# Fitting a minibinder to GltC

The starting design is a 90-residue minibinder that sets a loop, its strands and the side of one helix against the HTH-type transcriptional regulator GltC from Enterobacterales. Every structure and outcome here comes from a computer's prediction of the interface, with nothing measured in a laboratory.

Target sequence: MKFTLRQLEFFIALAQTKQISKAATRCHISQSSMTVAMRNLEEALNSQLFLRQPKGVQLTPSGERFLLHARKIISDSQHAIEDLQYQPELASGELTIGIAKDAFRLSAAGNYQRGRTALPADDHPLC

Starting binder: MKLTKEQAKKLLKKIESKEYQEARANGDDVGAIYYILKGRAVIEAFDGDSLKEYEASEENSEILKKLIEENPENEFDVTKAFLKKVIEEN

Modelled complex:
């Protein structure tokens, strides 16, 4: 795989905040980690997605196009996880509406929670 | 380009300046932040509108890695400490 879902989430956060410092804070990672992640993503895509400026970043035309793809990939990944975790095997005798979901919890490296109960994992900023 | 002693002095003066600290407090992306690429430390800093990248030697890159381990949450302090070490040891 050329890139990771985590890289896409960092990319979306940077595209939204347009400042490396703010994106890193939102995602609970260091600015250096955000910079490396974006450099690795651009290298994997062989495409410049951001234009760096003293006041912040702007998306390039390729970055604008990739943002649409990144959002869909993240959304489809969440939906796929939810679909497999939904277990309606008792529907003949009951209707299960609230299901526990093990949605991605995207956070700084090494900050993974066990035993989680899924709350709404939607198009909300993943970081 | 290489991170020389003279460039480290210029960068340190820049990032300790009041103007730079105010720009950072406003969230401006003014540079003088490190990253590690393929085992080498790189310092980024803007010169006007041009982003410059200064690659440290292999030896100085190991110094940066150690400083990060000692204070992983404050990259600005790590950058300052690293530049001071480059000045002292070159």

The binder's loop around Asp28 and Asp29 reaches the target's Gln19, Ile20, Pro54 and Lys55. Its first strand lies along the target helix bearing Ser32 and Arg39, its other strands meet target Arg39 and Arg52, and its Glu75 hydrogen-bonds near that helix's start. Each variant swaps binder residues in the current lead, the best design so far, and is compared with it.

## The first strand and the loop

What happens on swapping tyrosine 34 to proline, tyrosine 35 to phenylalanine and glutamate 75 to aspartate? All three touch target Ser32, and Tyr35 also hydrogen-bonds to target Arg39. The set is predicted to be tolerated, leaving the lead unchanged. Phe35 forfeits the Arg39 bond, but Pro34's backbone and Asp75 both bond to Ser32, which may compensate.

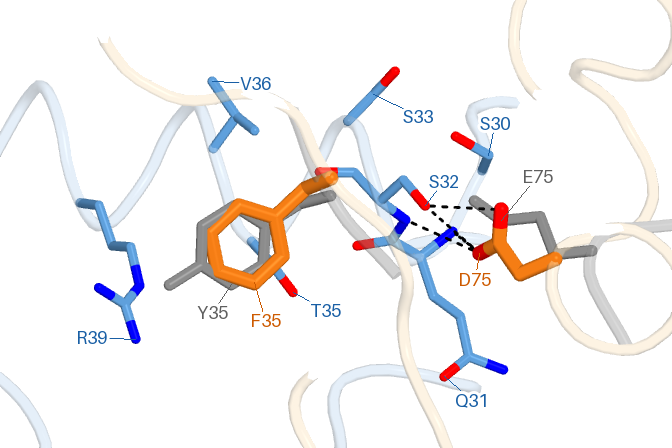
Tyrosine 35 to phenylalanine and glutamate 75 to aspartate near target Ser32 and Arg39, with old side chains gray, new ones orange and target residues blue. Only one of the repeated predictions is pictured each time, with dashes for its possible hydrogen bonds; the discussion ignores those that don't recur across predictions.

How about aspartate 28 to glycine, aspartate 29 to alanine and glutamate 44 to aspartate? These acids meet target Lys55, Ile20 and Pro54, and Arg39 and Arg52, respectively. The predicted effect is strongly negative. No reliable binding arrangement emerges, perhaps because a positively charged patch loses so much complementary charge.

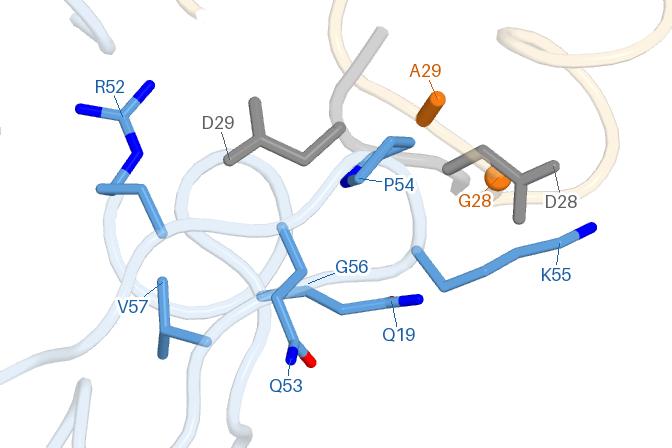
Aspartate 28 to glycine and aspartate 29 to alanine, overlaid on the earlier pose near target Arg52, Pro54 and Lys55.

What of lysine 14 to tyrosine, glycine 31 to aspartate and tyrosine 34 to proline? Only Tyr34 has a steady contact, with target Ser32. This variant is predicted to be highly advantageous and becomes the current lead, carrying all three swaps forward. Asp31 bonds to target Gln31 and, through its backbone, Arg52, while Pro34's backbone bonds to Ser32. Binder Tyr35 lets go of Arg39, and Tyr14 finds no lasting partner. Better loop anchoring is a plausible cause, though no swap is isolated.

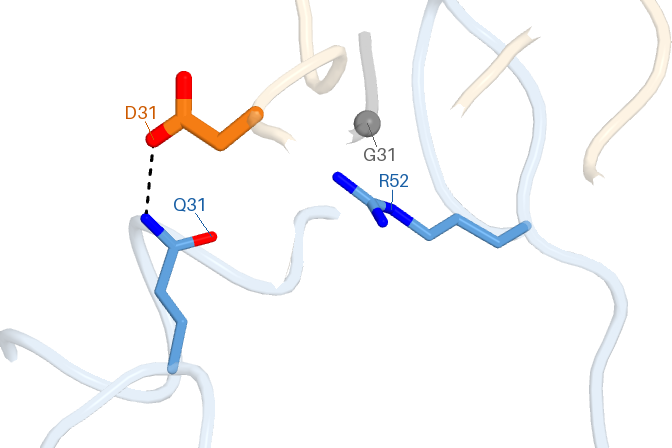
Glycine 31 to aspartate beside target Gln31 and Arg52.

## Near the target's Lys55 and Ser32

How does aspartate 28 to tyrosine fare, at the loop's salt bridge with target Lys55? It is predicted to be severely damaging. The ring only grazes target Gln19, Ser21 and Gln31, and binder Asp29 loses its bonds to Arg52. In this lead, the charge pair may help position the whole loop.

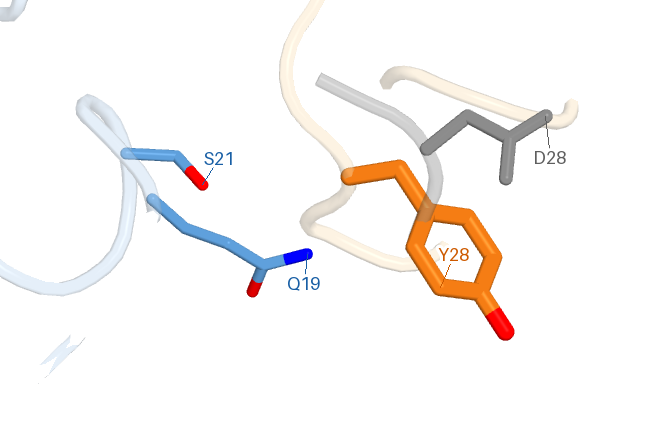
Aspartate 28 to tyrosine near target Gln19 and Ser21, with the old binder overlaid on the new pose.

What about glutamate 75 to isoleucine, where the acid hydrogen-bonds to target Ser30, Gln31 and Ser32? The swap is predicted to be tolerated, though it is not kept. Ile75 simply rests against Gln31. Acids often suit the free backbone NH groups at a helix's start, but these bonds appear dispensable.

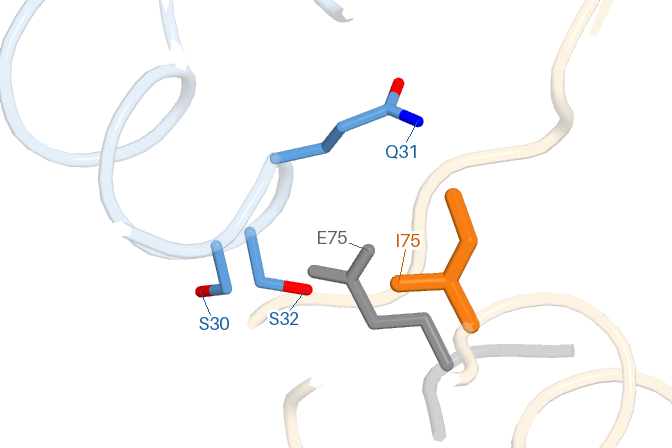
Glutamate 75 to isoleucine beside target Ser30, Gln31 and Ser32.

And aspartate 28 to phenylalanine, again at the bridge to target Lys55? The predicted effect is heavily negative. Phe28 merely brushes target Gln19, while binder Asp29, Asp31 and Ile33 each lose some grip. As with tyrosine, the disturbance seems to spread along the loop.

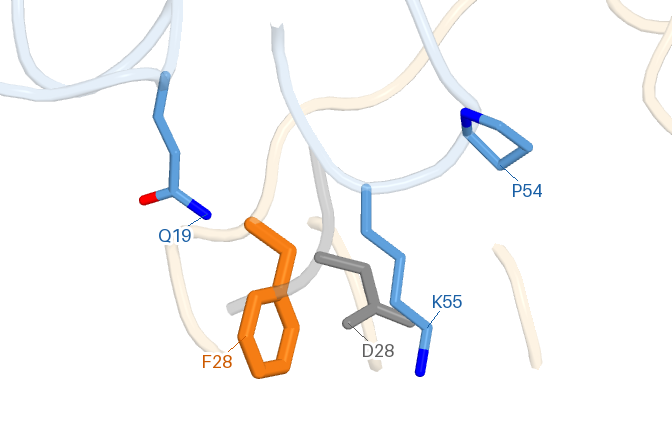
Aspartate 28 to phenylalanine near target Gln19, Pro54 and Lys55.

## The strands and the target's arginines

What follows from leucine 37 to tryptophan, glutamate 44 to glutamine and aspartate 49 to isoleucine? Leu37 leans on target Arg39, Glu44 bridges Arg39 and Arg52, and Asp49 skims Pro54. Together they are predicted to be tolerated, and the lead stays. Trp37 spreads over target Arg39, Asn40 and Glu43, while Gln44 hardly engages and Ile49 has no steady partner. A gain and a loss may be cancelling.

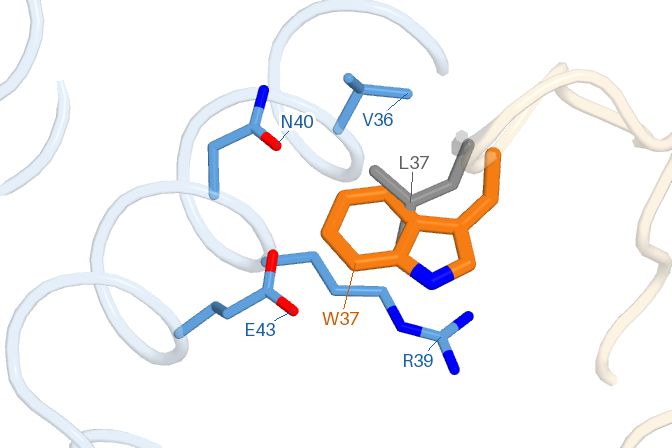
Leucine 37 to tryptophan near target Val36, Arg39, Asn40 and Glu43.

Suppose aspartate 28, proline 34 and glutamate 44 all go to tyrosine: what then? They currently hold target Lys55, Ser32 and the two arginines, respectively. The trio is predicted to be very damaging, with no dependable pose. Trading acids for bulky rings probably spoils the charge match.

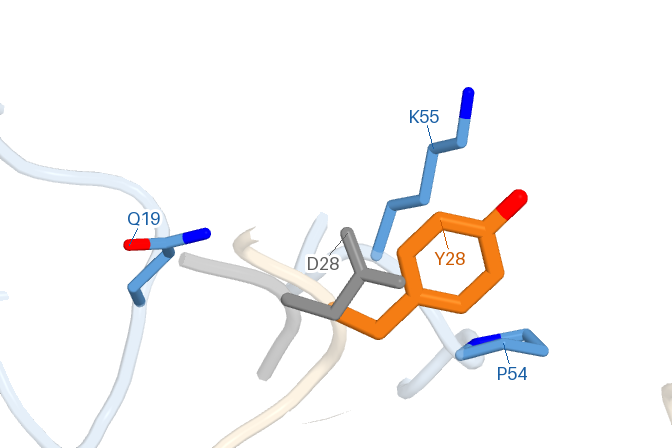
Aspartate 28 to tyrosine near target Gln19, Pro54 and Lys55.

What comes of valine 30 to isoleucine, isoleucine 33 to glutamate and phenylalanine 46 to serine? Val30 touches target Pro54, Ile33 lies against Gln31, Ser32 and Arg52, and Phe46 covers Arg52 through Pro54. The predicted effect is sharply negative. The binder finds no convincing placement, plausibly because nonpolar packing at 33 and 46 gives way to polar groups.

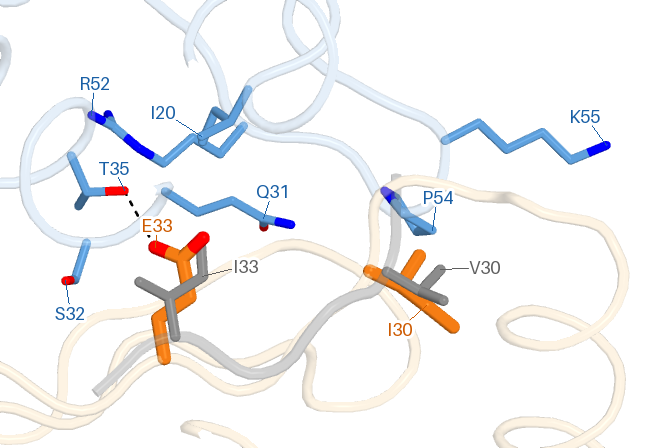
Isoleucine 33 to glutamate and valine 30 to isoleucine near target Gln31, Ser32, Arg52 and Pro54.

How do glutamate 44 to lysine, phenylalanine 46 to glutamate and leucine 51 to tyrosine fare? All three original residues contact target Arg52. They are predicted to be badly damaging as a set, leaving the pose uncertain. Lysine could repel the arginines, and losing the Phe46 ring may compound that.

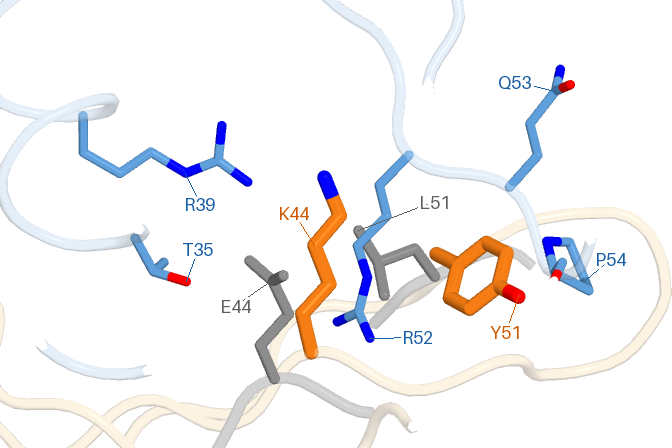
Glutamate 44 to lysine and leucine 51 to tyrosine, overlaid on the earlier pose near target Arg39 and Arg52.

What does glutamate 44 to alanine do alone, at the salt bridges to target Arg39 and Arg52? Its predicted effect is negative. Ala44 makes no lasting contact, and binder Asp28 also slips off target Lys55. The acid seems to contribute, which fits the idea that another swap offset its replacement by glutamine.

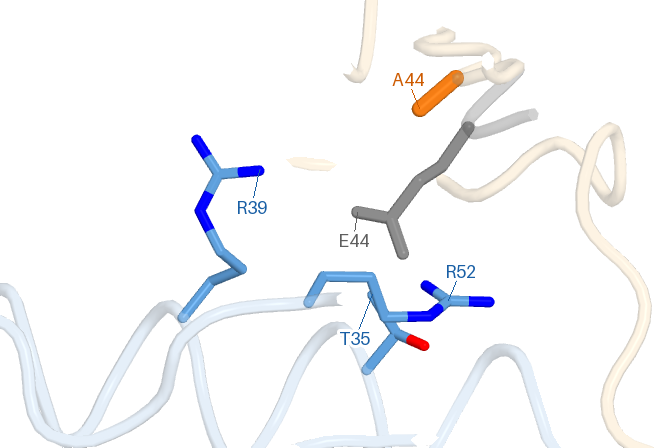
Glutamate 44 to alanine near target Thr35, Arg39 and Arg52.

What about isoleucine 33 to valine, where the binder nestles against target Gln31, Ser32 and Arg52? This is predicted to be severely damaging. Val33 scarcely reaches Ser32, binder Asp29 loses its bonds to Arg52, and Asp31 loses its bond to Gln31. Valine is just one carbon smaller, suggesting that a snug fit here supports the polar contacts nearby.

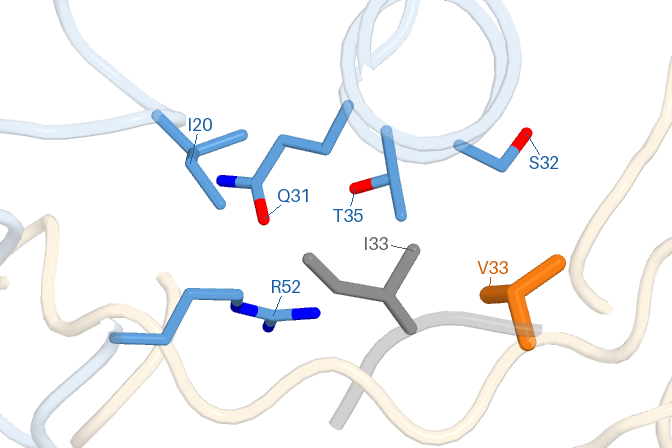
Isoleucine 33 to valine near target Ile20, Gln31, Ser32 and Arg52.

Where do valine 30 to methionine, glutamate 44 to histidine and phenylalanine 46 to glutamate take the design? Val30 and Phe46 both touch target Pro54, and Glu44 pairs with the arginines. The predicted effect is strongly negative. Met30 and His44 make only glancing contact, Glu46 retains just Pro54, and binder Asp28 loses its salt bridge. Weaker packing and charge pairing probably share the blame.

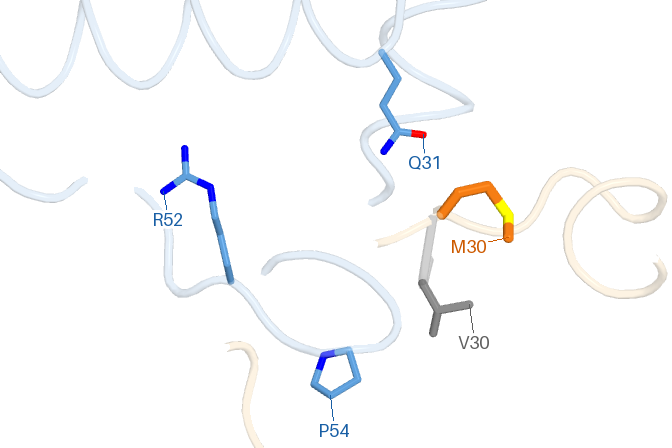
Valine 30 to methionine near target Gln31, Arg52 and Pro54.

## The binder's acidic loop

What results from aspartate 28 to glutamate, aspartate 31 to glycine and leucine 37 to lysine? The originals engage target Lys55, Gln31 and Arg52, and Arg39, respectively. The combination is predicted to be highly damaging, and no trustworthy pose remains. Glycine cannot supply Asp31's side-chain bond and lysine may repel Arg39, though the causes cannot be separated.

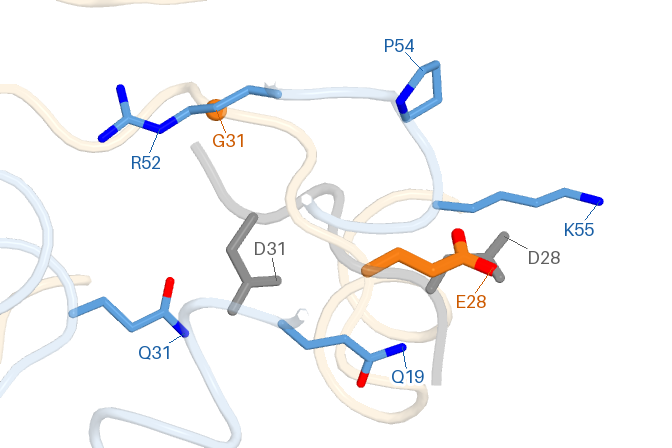
Aspartate 28 to glutamate and aspartate 31 to glycine near target Gln31, Arg52 and Lys55.

How does aspartate 29 to methionine fare? In the current lead, Asp29 forms a salt bridge with target Arg52 and bonds to the backbones of Ile20 and Pro54. The predicted effect is steeply negative. Met29 only lies against Pro54, and binder Gly27 and Asp31 lose contacts too. A long nonpolar chain apparently cannot stand in at this polar junction.

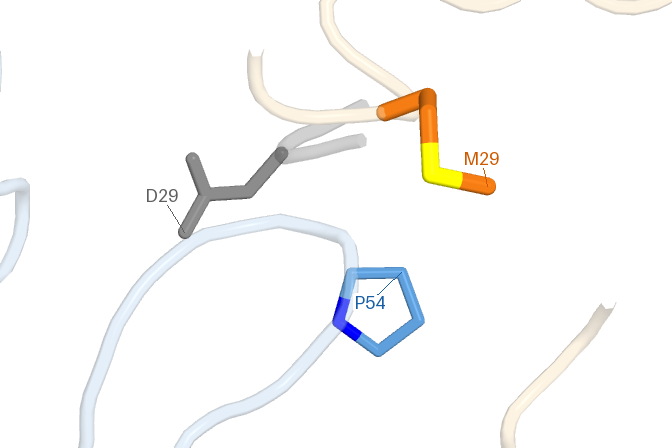
Aspartate 29 to methionine near target Pro54, with the old binder overlaid on the new pose.

What of aspartate 29 to asparagine, at that same junction of target Ile20, Arg52 and Pro54? It is predicted to be damaging, though less so than methionine. Asn29 keeps hydrogen bonds to all three but cannot form the salt bridge. The comparison suggests that both compact polar shape and negative charge matter.

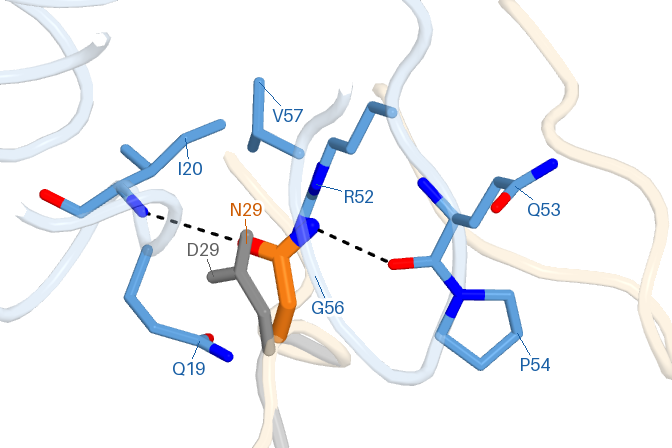
Aspartate 29 to asparagine near target Ile20, Arg52, Gln53 and Pro54.

## Along the target's helix

What happens with leucine 37 to tryptophan alone, where leucine touches target Arg39? The swap is predicted to be advantageous, and this variant becomes the current lead. Trp37 covers target Val36, Arg39 and Asn40. Binder Tyr35 regains its bond to Arg39, although Glu44 gives up its bridge there. The broad ring likely suits this helix face by covering more surface, including the arginine's long side chain.

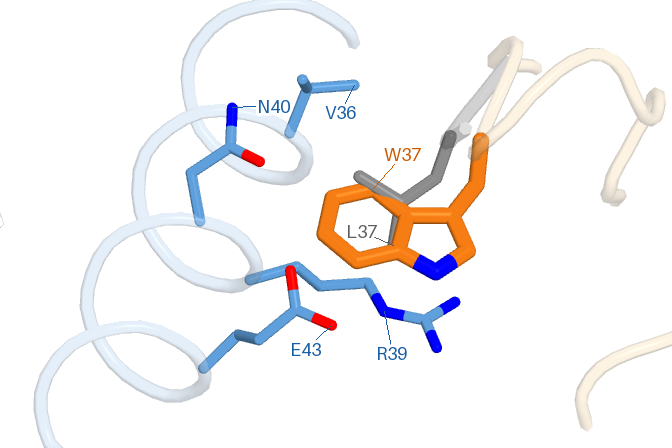
Leucine 37 to tryptophan near target Val36, Arg39, Asn40 and Glu43.

How does this lead take aspartate 28 to tyrosine, valine 30 to isoleucine and glutamate 75 to aspartate? The originals meet target Lys55, Pro54 and Ser30 through Ser32, respectively. The set is predicted to be tolerated, but is not adopted. Tyr28 now rests on Pro54 and Lys55, Ile30 keeps Pro54, and Asp75 bonds to the target's backbone. Trp37 or the accompanying swaps may accommodate the tyrosine, but the contacts do not reveal which.

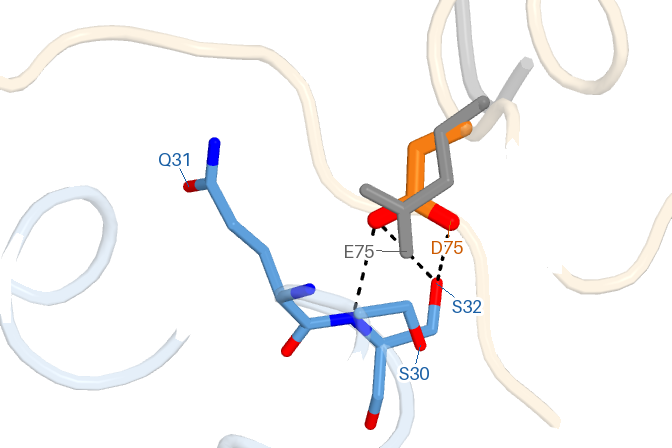
Glutamate 75 to aspartate beside target Ser30, Gln31 and Ser32.

And tyrosine 35 to phenylalanine, where the ring lies along target Ser32, Thr35, Val36 and Arg39 and hydrogen-bonds to that arginine? The predicted effect is negative. Phe35 preserves the packing but loses the bond, and binder Asp28 releases target Lys55. The hydroxyl seems useful in this lead, although its removal was tolerated earlier alongside other swaps.

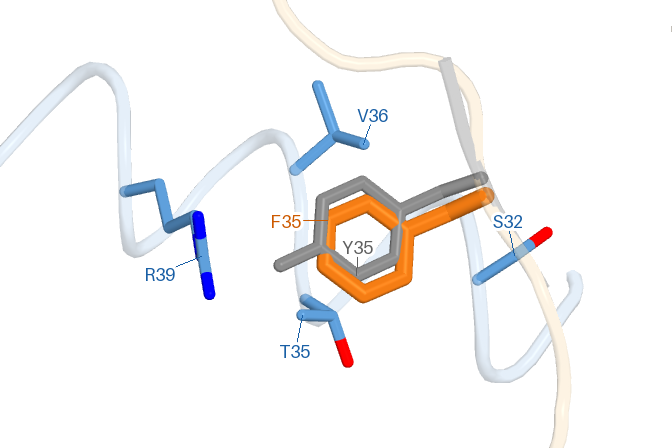
Tyrosine 35 to phenylalanine beside target Ser32, Thr35, Val36 and Arg39.

## What GltC wants from a binder

The best design overall carries lysine 14 to tyrosine, glycine 31 to aspartate, tyrosine 34 to proline and leucine 37 to tryptophan. Its interface is modelled with confidence, and it is predicted to be far better than the start.

Final binder: MKLTKEQAKKLLKYIESKEYQEARANGDDVDAIPYIWKGRAVIEAFDGDSLKEYEASEENSEILKKLIEENPENEFDVTKAFLKKVIEEN

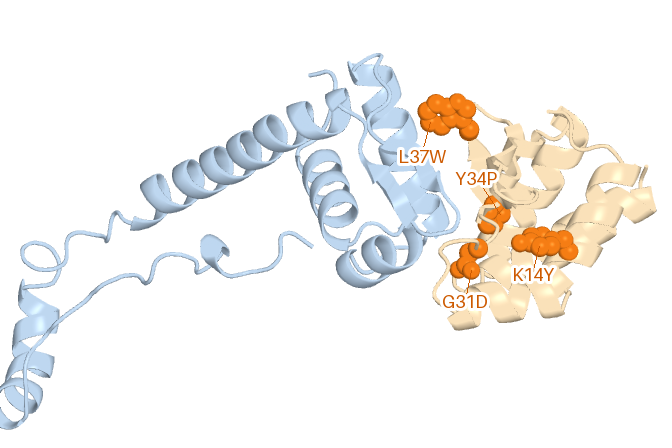
The whole final complex, with the target pale blue, the binder pale orange and side chains that differ from the start as orange spheres.

The predictions favor an acidic binder loop: Asp29 against target Arg52 and the Ile20 backbone, Asp28 against Lys55, and probably Asp31 against Gln31. Binder Glu44 adds another partner for Arg52.

They also favor close packing, with binder Ile33 against target Gln31, Ser32 and Arg52, and Tyr35 and Trp37 over Val36 and Arg39. Binder Phe46 over Arg52 through Pro54 looks worth keeping, though it is only ever changed in company. Binder position 75 is forgiving despite its hydrogen bonds.

The predictions argue against neutralizing Asp29, shortening Ile33, cutting Glu44 back to alanine, or removing Tyr35's hydroxyl once Trp37 is present. Rings at binder position 28 are risky and pass in only one combination, and positive charges facing the target's arginines appear only in variants that fare poorly.